A phenylalanine on a short loop between two helices marks this site on a DUF2019 domain-containing protein from Mesorhizobium. The binder is an antibody Fv. Every structure and outcome here is computed, and none has been tested by experiment.

The target: MKKVSLSKLTNDELVARYVEIGAAQAEALDNFDTARFNRLFEHEVAVVNELRLRPGDQRRLLISLFDHPNRQVRLNAAESAYMLDRANAHAVLQEIAASRWQPQAGHAGMSLSGIERGDSLILKDFWIPVDKKERAKAVREALAK

The starting antibody: VH: QVQLVQSGAEVKKPGSSVKVSCKASGGSISSFGVSWVRQAPGQGLEWMGWIYLIFGRTNYAQKFQGRVIITADESSNTAYMELNSLKSEDTAVYYCAKNKLFKFPFSPDSFDDDSNIWGQGTMVTVSS VL: DIVLTQTPLSLPVSLGDQASISCRSSQSLDDDDDDDNFHWYLQKPGQSPKLLIYKASIRASGVPDRFSGSGSGTDFTLKISRVEAEDLGVYFCSQPDKRDETTFGAGTKLELK

Backbone model:
């Protein structure tokens, strides 16, 4: 993934980059490339955080991806924008959880289970720190609320 | 918190087989990959292979290809490593270890420092 | 096949010394932004290995700040600023490849002289 200052990208360019990341993650899964998938996860976090910082919370633009043909893109969008359109995002997670696409189905099922229990980072609308060293503490604090 | 508990020590004769178990608690064996690593006395660590049960896939180090079988049983939350045609040089402590997950933004496991979870080890002694 | 070469294989120290352990990979990681797959472990006598440093430079939970990791490409270094008795043991570097096939270094034994 090419390095670029995200603050200089338009909203449309950020959404296009978000789609590229999800499509590349699907390819990494096909090749069992855990390192590449997790590297792309870091790029996803950066894009979501940039959209979230923009006036009006531009994560709402990811709702248009809930019917994207790529299942990884749909999964990413449904989780990133869940609190912005709960009913439709929930339906996307249910569809993926009922599919045979692994590990996406397994992950979606775990997300739904966490939502049902009420101990989900999705329900907390958790804002993932860019600094990896801050994440464990931030998770504990989010779940404790 | 995931924990991995292994079966007890075994003494085996050359030419026989051993099957070591690795039971997970605090998490589902189907959610993460499990690696097997061995350490001969006074020697370093040697990776043998892994299983990712969610994919139904295994991968073995070339040295052990054809002799090692790694399996997992979701209902008992247990992974297994079977090593066949044992030789005296297979005398070692055998460890299971949790592999890194595929990270997802809202999974708390994605933010635990990736695993650092090893079983306690199982001594397998192969003596004639 | 990746080969990890650790130096030294034995490192005698006095308590309070600074210690430095090197690990060199036979293959470069071709992604300068990706050090996710280089780790350091400490194995104390009679124990399983424990993760010390992951992603080349990030301390695992509970690891004191006297431990630091650095490096990229083919050359990686673990430093201990002031060795304590609890730091004695064998240090291993580790590098999984694209398919999580893991290679370990031969180990460096940190011991009292």
């Amino acid at each position: 993934m090419k390095k670029v200052s995200l603050s200089k990208l338009t909203n449309d360019e950020l959404v296009a980059r978000y789609v590229e990341i999800g499509a590349a993650q699907a390819e990494a899964l096909d090749n069992f490339d855990t390192a590449r998938f997790n590297r792309l996860f870091e790029h996803e976090v950066a894009v979501v955080n940039e959209l979230r910082l923009r006036p009006g919370d531009q994560r709402r633009l990811l709702i248009s991806l809930f019917d994207h043909p790529n299942r990884q893109v749909r999964l990413n969008a449904a989780e990133s924008a869940y609190m912005l359109d709960r009913a439709n995002a929930h339906a996307v997670l249910q569809e993926i959880a009922a599919s045979r696409w692994q590990p996406q189905a397994g992950h979606a099922g775990m997300s739904l289970s966490g939502i049902e229990r009420g101990d989900s980072l999705i329900l907390k609308d958790f804002w993932i720190p860019v600094d990896k060293k801050e994440r464990a503490k931030a998770v504990r604090e989010a779940l404790a609320k | 918190q995931v924990q991995l508990v292994q079966s007890g020590a075994e003494v085996k004769k050359p030419g026989s087989s051993v099957k070591v178990s690795c039971k997970a608690s605090g998490g589902s064996i189907s959610s993460f990959g499990v690696s097997w690593v061995r350490q001969a006395p006074g020697q370093g660590l040697e990776w043998m292979g892994w299983i990712y049960l969610i994919f139904g896939r295994t991968n073995y180090a070339q040295k052990f290809q054809g002799r090692v079988i790694i399996t997992a049983d979701e209902s008992s939350n247990t992974a297994y490593m079977e090593l066949n045609s044992l030789k005296s040089e297979d005398t070692a402590v055998y460890y299971c270890a949790k592999n890194k997950l595929f990270k997802f933004p809202f999974s708390p496991d994605s933010f635990d420092d990736d695993s650092n979870i090893w079983g306690q080890g199982t001594m397998v002694t192969v003596s004639s | 096949d990746i080969v990890l070469t650790q130096t030294p294989l034995s490192l005698p120290v006095s308590l309070g010394d600074q210690a430095s352990i090197s690990c060199r990979s036979s293959q470069s990681l071709d992604d300068d932004d990706d050090d996710d797959n280089f780790h350091w472990y400490l194995q104390k006598p009679g124990q399983s290995p424990k993760l010390l440093i992951y992603k080349a430079s990030i301390r695992a939970s509970g690891v004191p700040d006297r431990f630091s990791g650095s490096g990229s490409g083919t050359d990686f270094t673990l430093k201990i600023s002031r060795v304590e008795a609890e730091d004695l043991g064998v240090y291993f570097c580790s590098q999984p490849d694209k398919r999580d096939e893991t290679t370990f270094g031969a180990g460096t034994k940190l011991e009292l002289k």

Antibody residues are marked heavy or light and numbered sequentially along each chain; unmarked residues belong to the target. That phenylalanine, F32, meets CDR-H2, while CDR-H3 stretches across F37, F41 and L121. The starting antibody is our first working design.

What happens with heavy F55T and light K98Y, when the heavy phenylalanine rests on F32 and P103 and the light lysine grazes F32, D33 and T34? By the model, binding is about as likely as before, so neither is kept. The threonine lies against Q102 and P103, and the tyrosine still only grazes the target. Heavy W50, Y52 and F102 take up F32, perhaps compensating for the missing ring.

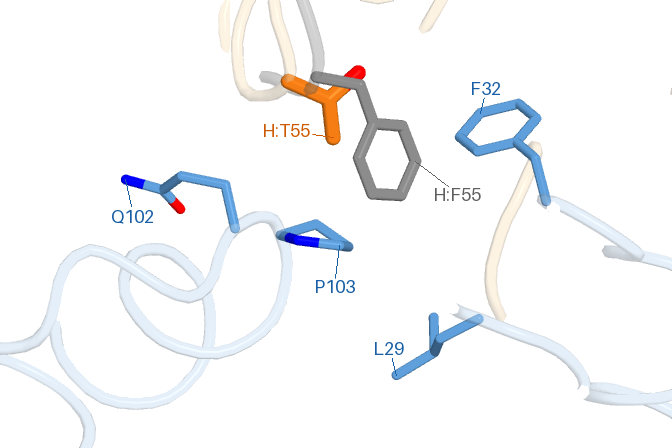
Heavy F55T near F32, Q102 and P103, with the old side chain gray, the new one orange and target residues blue. These views use one predicted model apiece and draw its polar contacts as dashes; some don't hold up in repeat predictions, and the text doesn't count them.

In CDR-H3, heavy F102 lies on L29, T34 and F37, and heavy F104 on F37, L75 and H107, while light R99 brushes N31 and F32. How does heavy F102P/F104M with light R99K fare? This variant is more likely to bind, by the model, and becomes the working design. Proline keeps the old partners and adds H107, methionine settles on H107, M110 and S111, and lysine packs against F32. A rigid proline and a pliable methionine may fit better than two rings, though no mutation is tested alone.

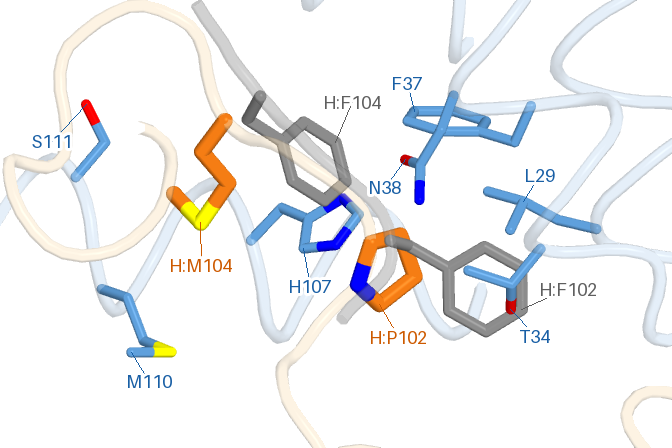
Heavy F102P/F104M among L29, T34, F37, H107, M110 and S111.

Heavy R57 now covers F32 and hydrogen-bonds to the L29 backbone. Light D100 packs along F32, D33 and T34, hydrogen-bonding to F32 and T34 despite the like charge of D33. What do heavy R57K and light D100N do? The model finds binding less likely, and both are dropped. Lysine keeps F32 but loses the backbone bond. Asparagine removes the repulsion and still hydrogen-bonds, but sheds the packing, which may cost more than the charge did.

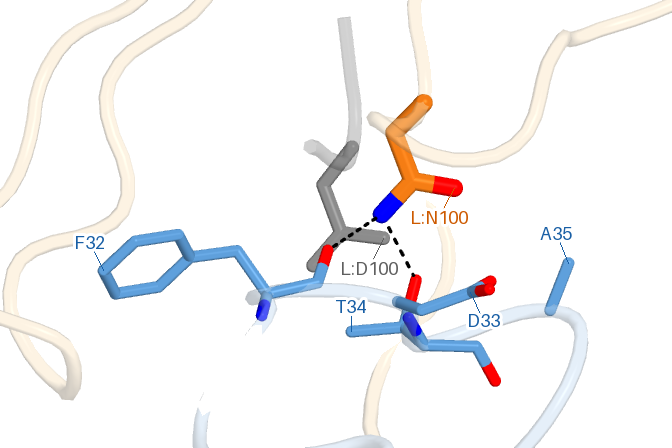
Light D100N beside F32, D33, T34 and A35.

What of heavy G56E/N99Q, in CDR-H2 and CDR-H3, where neither old residue steadily touches the target? Binding becomes more likely in the model, and both mutations join the working design. The glutamate just brushes Q102 and the glutamine makes no steady contact, so the contacts do not explain the gain.

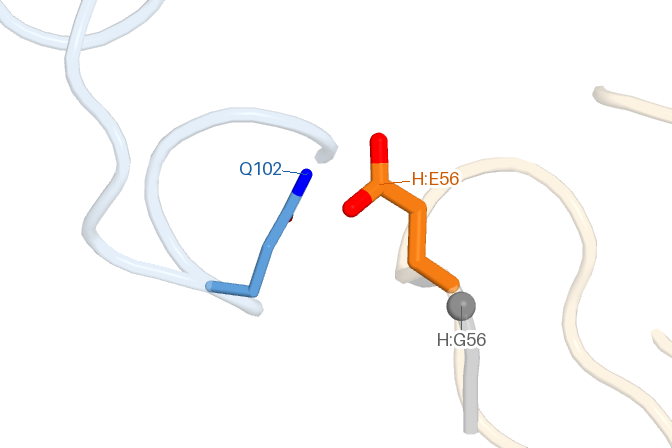
Heavy G56E near Q102.

The next round combines heavy M104P with light D31R/D33Q. The methionine sits on H107, M110 and S111; in CDR-L1, light D31 has no steady partner, while light D33 packs against R39 and pairs with K132. Which way does it go? It is less likely to bind, by the model, and is set aside. Proline touches F41 instead of the methionine's partners, and neither new light residue engages the target. The vacated patch or the lost salt bridge could be responsible.

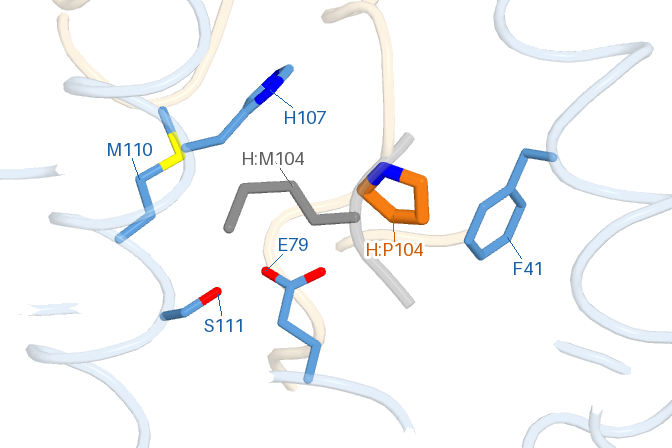
Heavy M104P with F41, H107, M110 and S111.

Heavy I54 lies on G106 and M110, and heavy L101 on M110. Heavy F106 nestles among E79, L121, I122 and F126, with a backbone bond to L121. How does the site respond to heavy I54Q/L101E/F106Y? Modelled binding is less likely, so the working design stands. Glutamine and tyrosine keep the old contacts, while glutamate leaves M110 and bonds to N38 through its backbone. All three add polarity against largely nonpolar surfaces, a plausible cost.

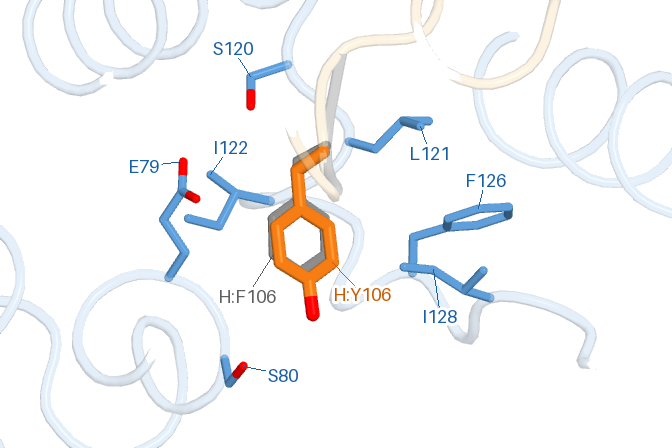
Heavy F106Y among E79, L121, I122 and F126.

What follows from heavy F55N/P102M/P108A? Here the phenylalanine touches P103, G106 and H107, the first proline L29, T34, F37 and H107, and the second L121 and L143. The model rates this variant far less likely to bind, and it is discarded. Asparagine retains only P103, and alanine hardly reaches the target. Methionine keeps every partner, so any harm from that mutation may come from losing proline's hold on the loop's shape.

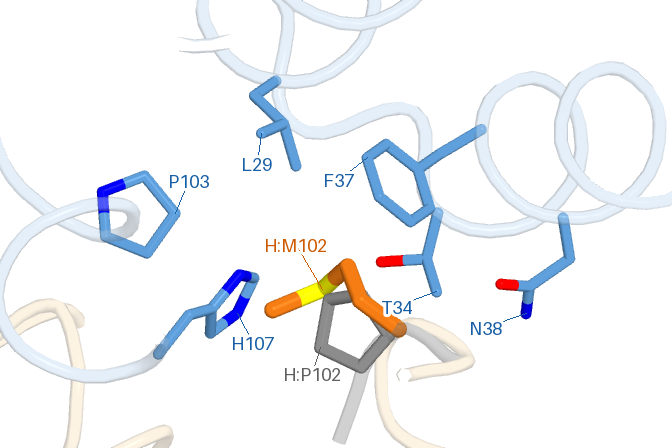
Heavy P102M beside L29, T34, F37 and H107.

Now take heavy M104P/P108Y with light N37D, replacing the methionine on H107, M110 and S111, the proline on L121 and L143, and an asparagine that skims A35. What would you expect? By the model, binding is far less likely, and nothing carries forward. The new proline touches only F37, tyrosine keeps L143 but loses L121, and aspartate still skims A35. Heavy K103 also loses its salt bridge to E42, suggesting that moving a proline and adding bulk unsettles CDR-H3.

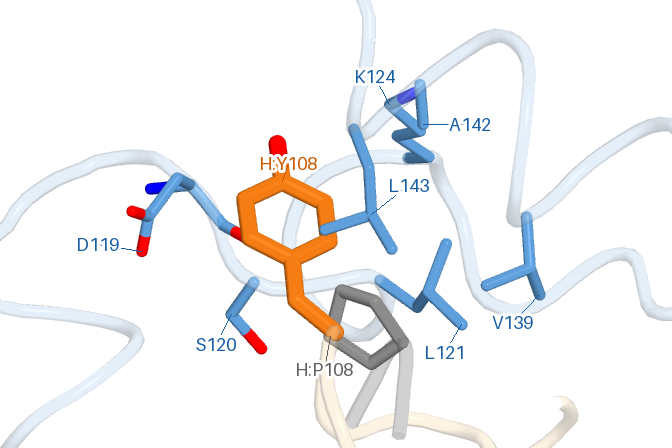
Heavy P108Y near L121, V139 and L143.

How about heavy R57F/F106L, changing the arginine that holds F32 and the L29 backbone, and the ring among E79, L121, I122 and F126? The pair is far less likely to bind in the model and is not kept. The new phenylalanine lies on F32, Q102 and P103 but cannot make the arginine's hydrogen bond. Leucine stays in the pocket, trading E79 for I128, and may fill it less well than a flat ring.

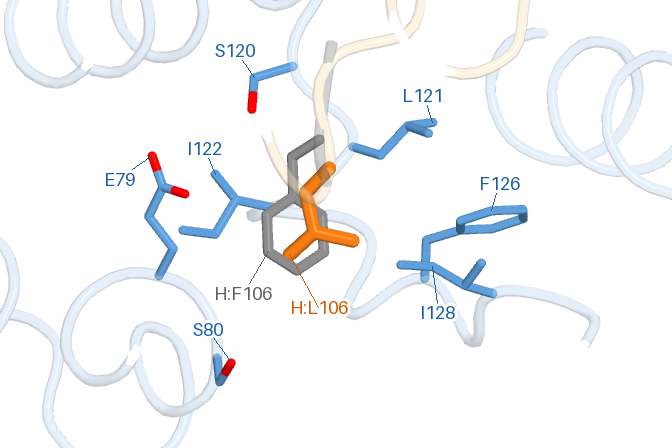
Heavy F106L among E79, L121, I122, F126 and I128.

Heavy R57M/M104R exchanges the arginine at L29 and F32 with the methionine at H107, M110 and S111. Does the swap matter? The modelled likelihood of binding is essentially unchanged, and the working design stays. Methionine keeps F32 without the hydrogen bond, while arginine packs on L75 and H107, hydrogen-bonds to N76 and forms a salt bridge with E79. Gains may offset losses, or the bond to L29 may be dispensable.

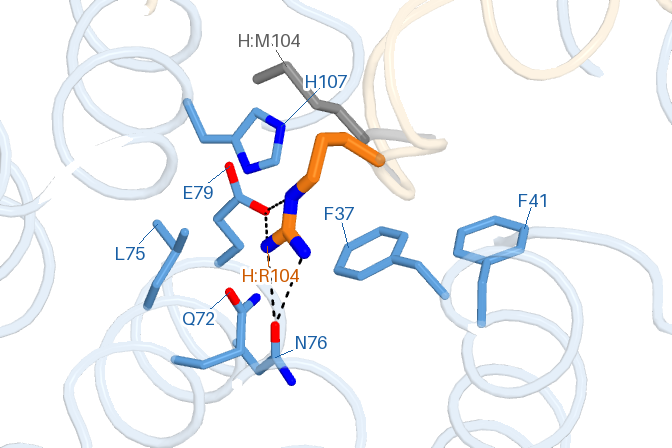
Heavy M104R with L75, N76, E79 and H107.

Heavy P105 rests on F41 and E79, heavy P108 on L121 and L143, and light K98 shares a backbone bond with D33. What comes of heavy P105R/P108A with light K98H? Binding is about equally likely, by the model, so none is adopted. Arginine pairs with E44, hydrogen-bonds to S80 and runs along V48, E79, I122 and I128, perhaps balancing the alanine's faint contacts and the histidine's disengagement. Heavy P108A alone therefore seems unlikely to explain the earlier steep fall.

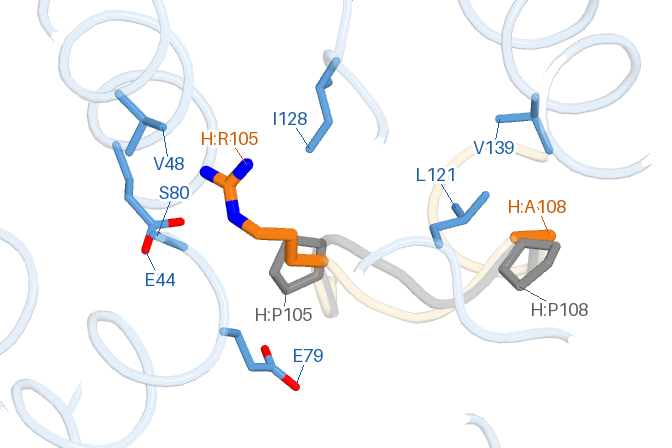
Heavy P105R/P108A with E44, V48, E79, S80, L121 and I128.

What about heavy P102T with light D32V, where the proline spans L29, T34, F37 and H107 and the aspartate scarcely meets M1 and H43? The model makes binding far less likely, and both are dropped. Threonine holds only T34 and F37, and valine packs against R39. As with methionine at this heavy position, heavy L101 leaves M110 and bonds to N38, hinting that the proline sets the local backbone.

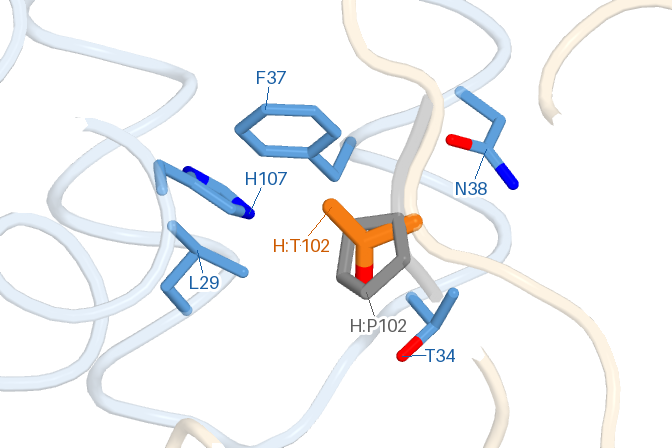
Heavy P102T beside L29, T34, F37 and H107.

Heavy R57T/F106H/F111L alters the arginine at L29 and F32, the ring among E79, L121, I122 and F126, and a second ring among F41, L121, F126, I128, R135 and V139. How does that play out? It is less likely to bind, by the model, and goes no further. Threonine keeps only F32, histidine hydrogen-bonds to E79 but releases F126, and leucine loses L121. One new polar bond probably cannot repay the thinner hydrophobic packing.

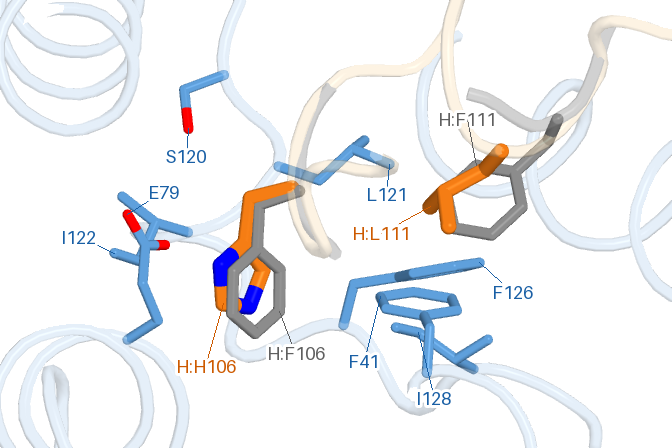
Heavy F106H/F111L among F41, E79, L121, I122, F126 and I128.

Heavy K103 packs on N38 and F41, bonds to N38 through its backbone and pairs with E42, though it sits near the positive R135. What if heavy K103L/F111L and light D31A replace this lysine, that second ring and an unengaged aspartate? Binding is less likely in the model, leaving the working design intact. The first leucine keeps N38 and F41 but forfeits the salt bridge, the second loses L121, I128 and R135, and alanine remains unengaged. Either heavy mutation could account for the decline.

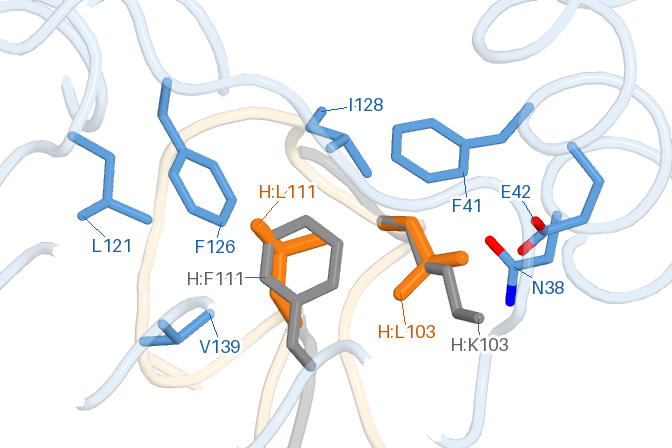
Heavy K103L/F111L with N38, F41, E42, L121, F126 and V139.

Heavy S107F and light A56V/D97N change residues in CDR-H3, CDR-L2 and CDR-L3 that have no steady target contact. What is their effect? The variant is more likely to bind, by the model, and takes over as the working design. The phenylalanine packs against M110, while the light residues stay clear of the target. Heavy Y52 and F55 also reach F32, and heavy R57 bonds to the D30 backbone. Extra nonpolar packing is a reasonable explanation, although the three mutations share the credit.

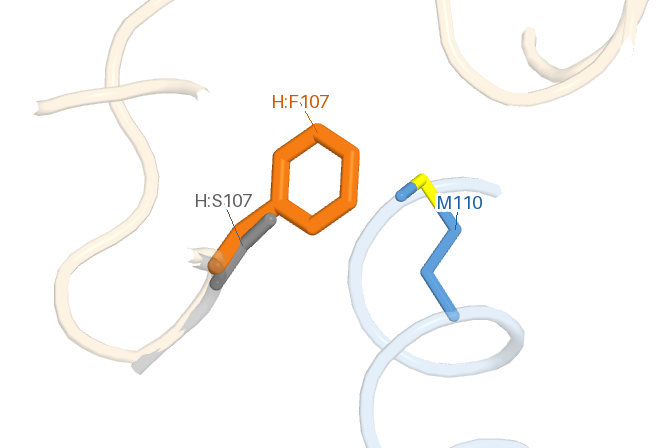
Heavy S107F next to M110.

Heavy F55 now lies on F32, P103 and G106, heavy P105 on F41, and light K98 on D33. Where does heavy F55M/P105R with light K98E lead? By the model, it is far less likely to bind, and it is not retained. Arginine again pairs with E44, methionine keeps only P103, and glutamate barely meets F32 and D33. Heavy P105R appeared earlier without a net loss, so weaker packing around F32 or an acid near D33 may matter more.

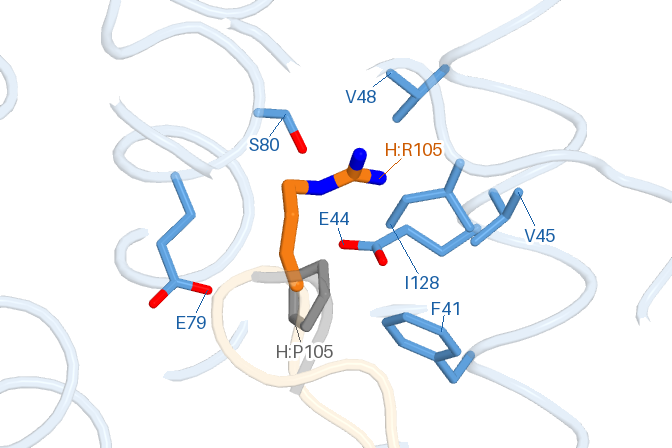
Heavy P105R with F41, E44, V48, E79 and I128.

The best design carries heavy G56E/N99Q/F102P/F104M/S107F and light A56V/D97N/R99K. By the model, it is far more likely to bind than the starting antibody, and its interface is predicted with confidence.

Its sequence: VH: QVQLVQSGAEVKKPGSSVKVSCKASGGSISSFGVSWVRQAPGQGLEWMGWIYLIFERTNYAQKFQGRVIITADESSNTAYMELNSLKSEDTAVYYCAKQKLPKMPFFPDSFDDDSNIWGQGTMVTVSS VL: DIVLTQTPLSLPVSLGDQASISCRSSQSLDDDDDDDNFHWYLQKPGQSPKLLIYKVSIRASGVPDRFSGSGSGTDFTLKISRVEAEDLGVYFCSQPNKKDETTFGAGTKLELK

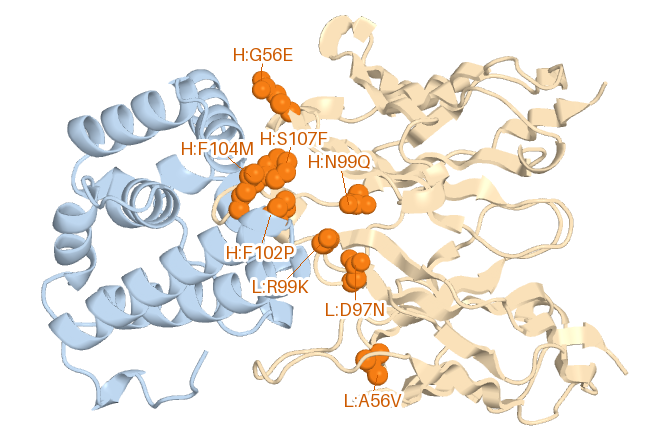
The whole final complex, with the target pale blue, the antibody pale orange and side chains that differ from the start as orange spheres.

For this target, the predictions favor a shaped, mostly hydrophobic CDR-H3: proline at heavy 102 against L29, T34 and F37, a long side chain at heavy 104 reaching H107, and phenylalanines at heavy 106 and 111 against the surface formed by F41, L121, I122, F126 and V139. M110 suits nonpolar cover from heavy I54, L101, M104 and F107, and F32 suits the rings of heavy W50, Y52 and F55. Polar support comes from heavy K103 at N38 and E42, heavy R57 at the D30 backbone and light D100 at T34.

The predictions discourage replacing heavy P102, placing proline at heavy 104, and making heavy F106 or F111 smaller or more polar. New salt bridges to E44 or E79 bring no net modelled gain. Because every round changes several residues together, these preferences for individual positions remain inferences.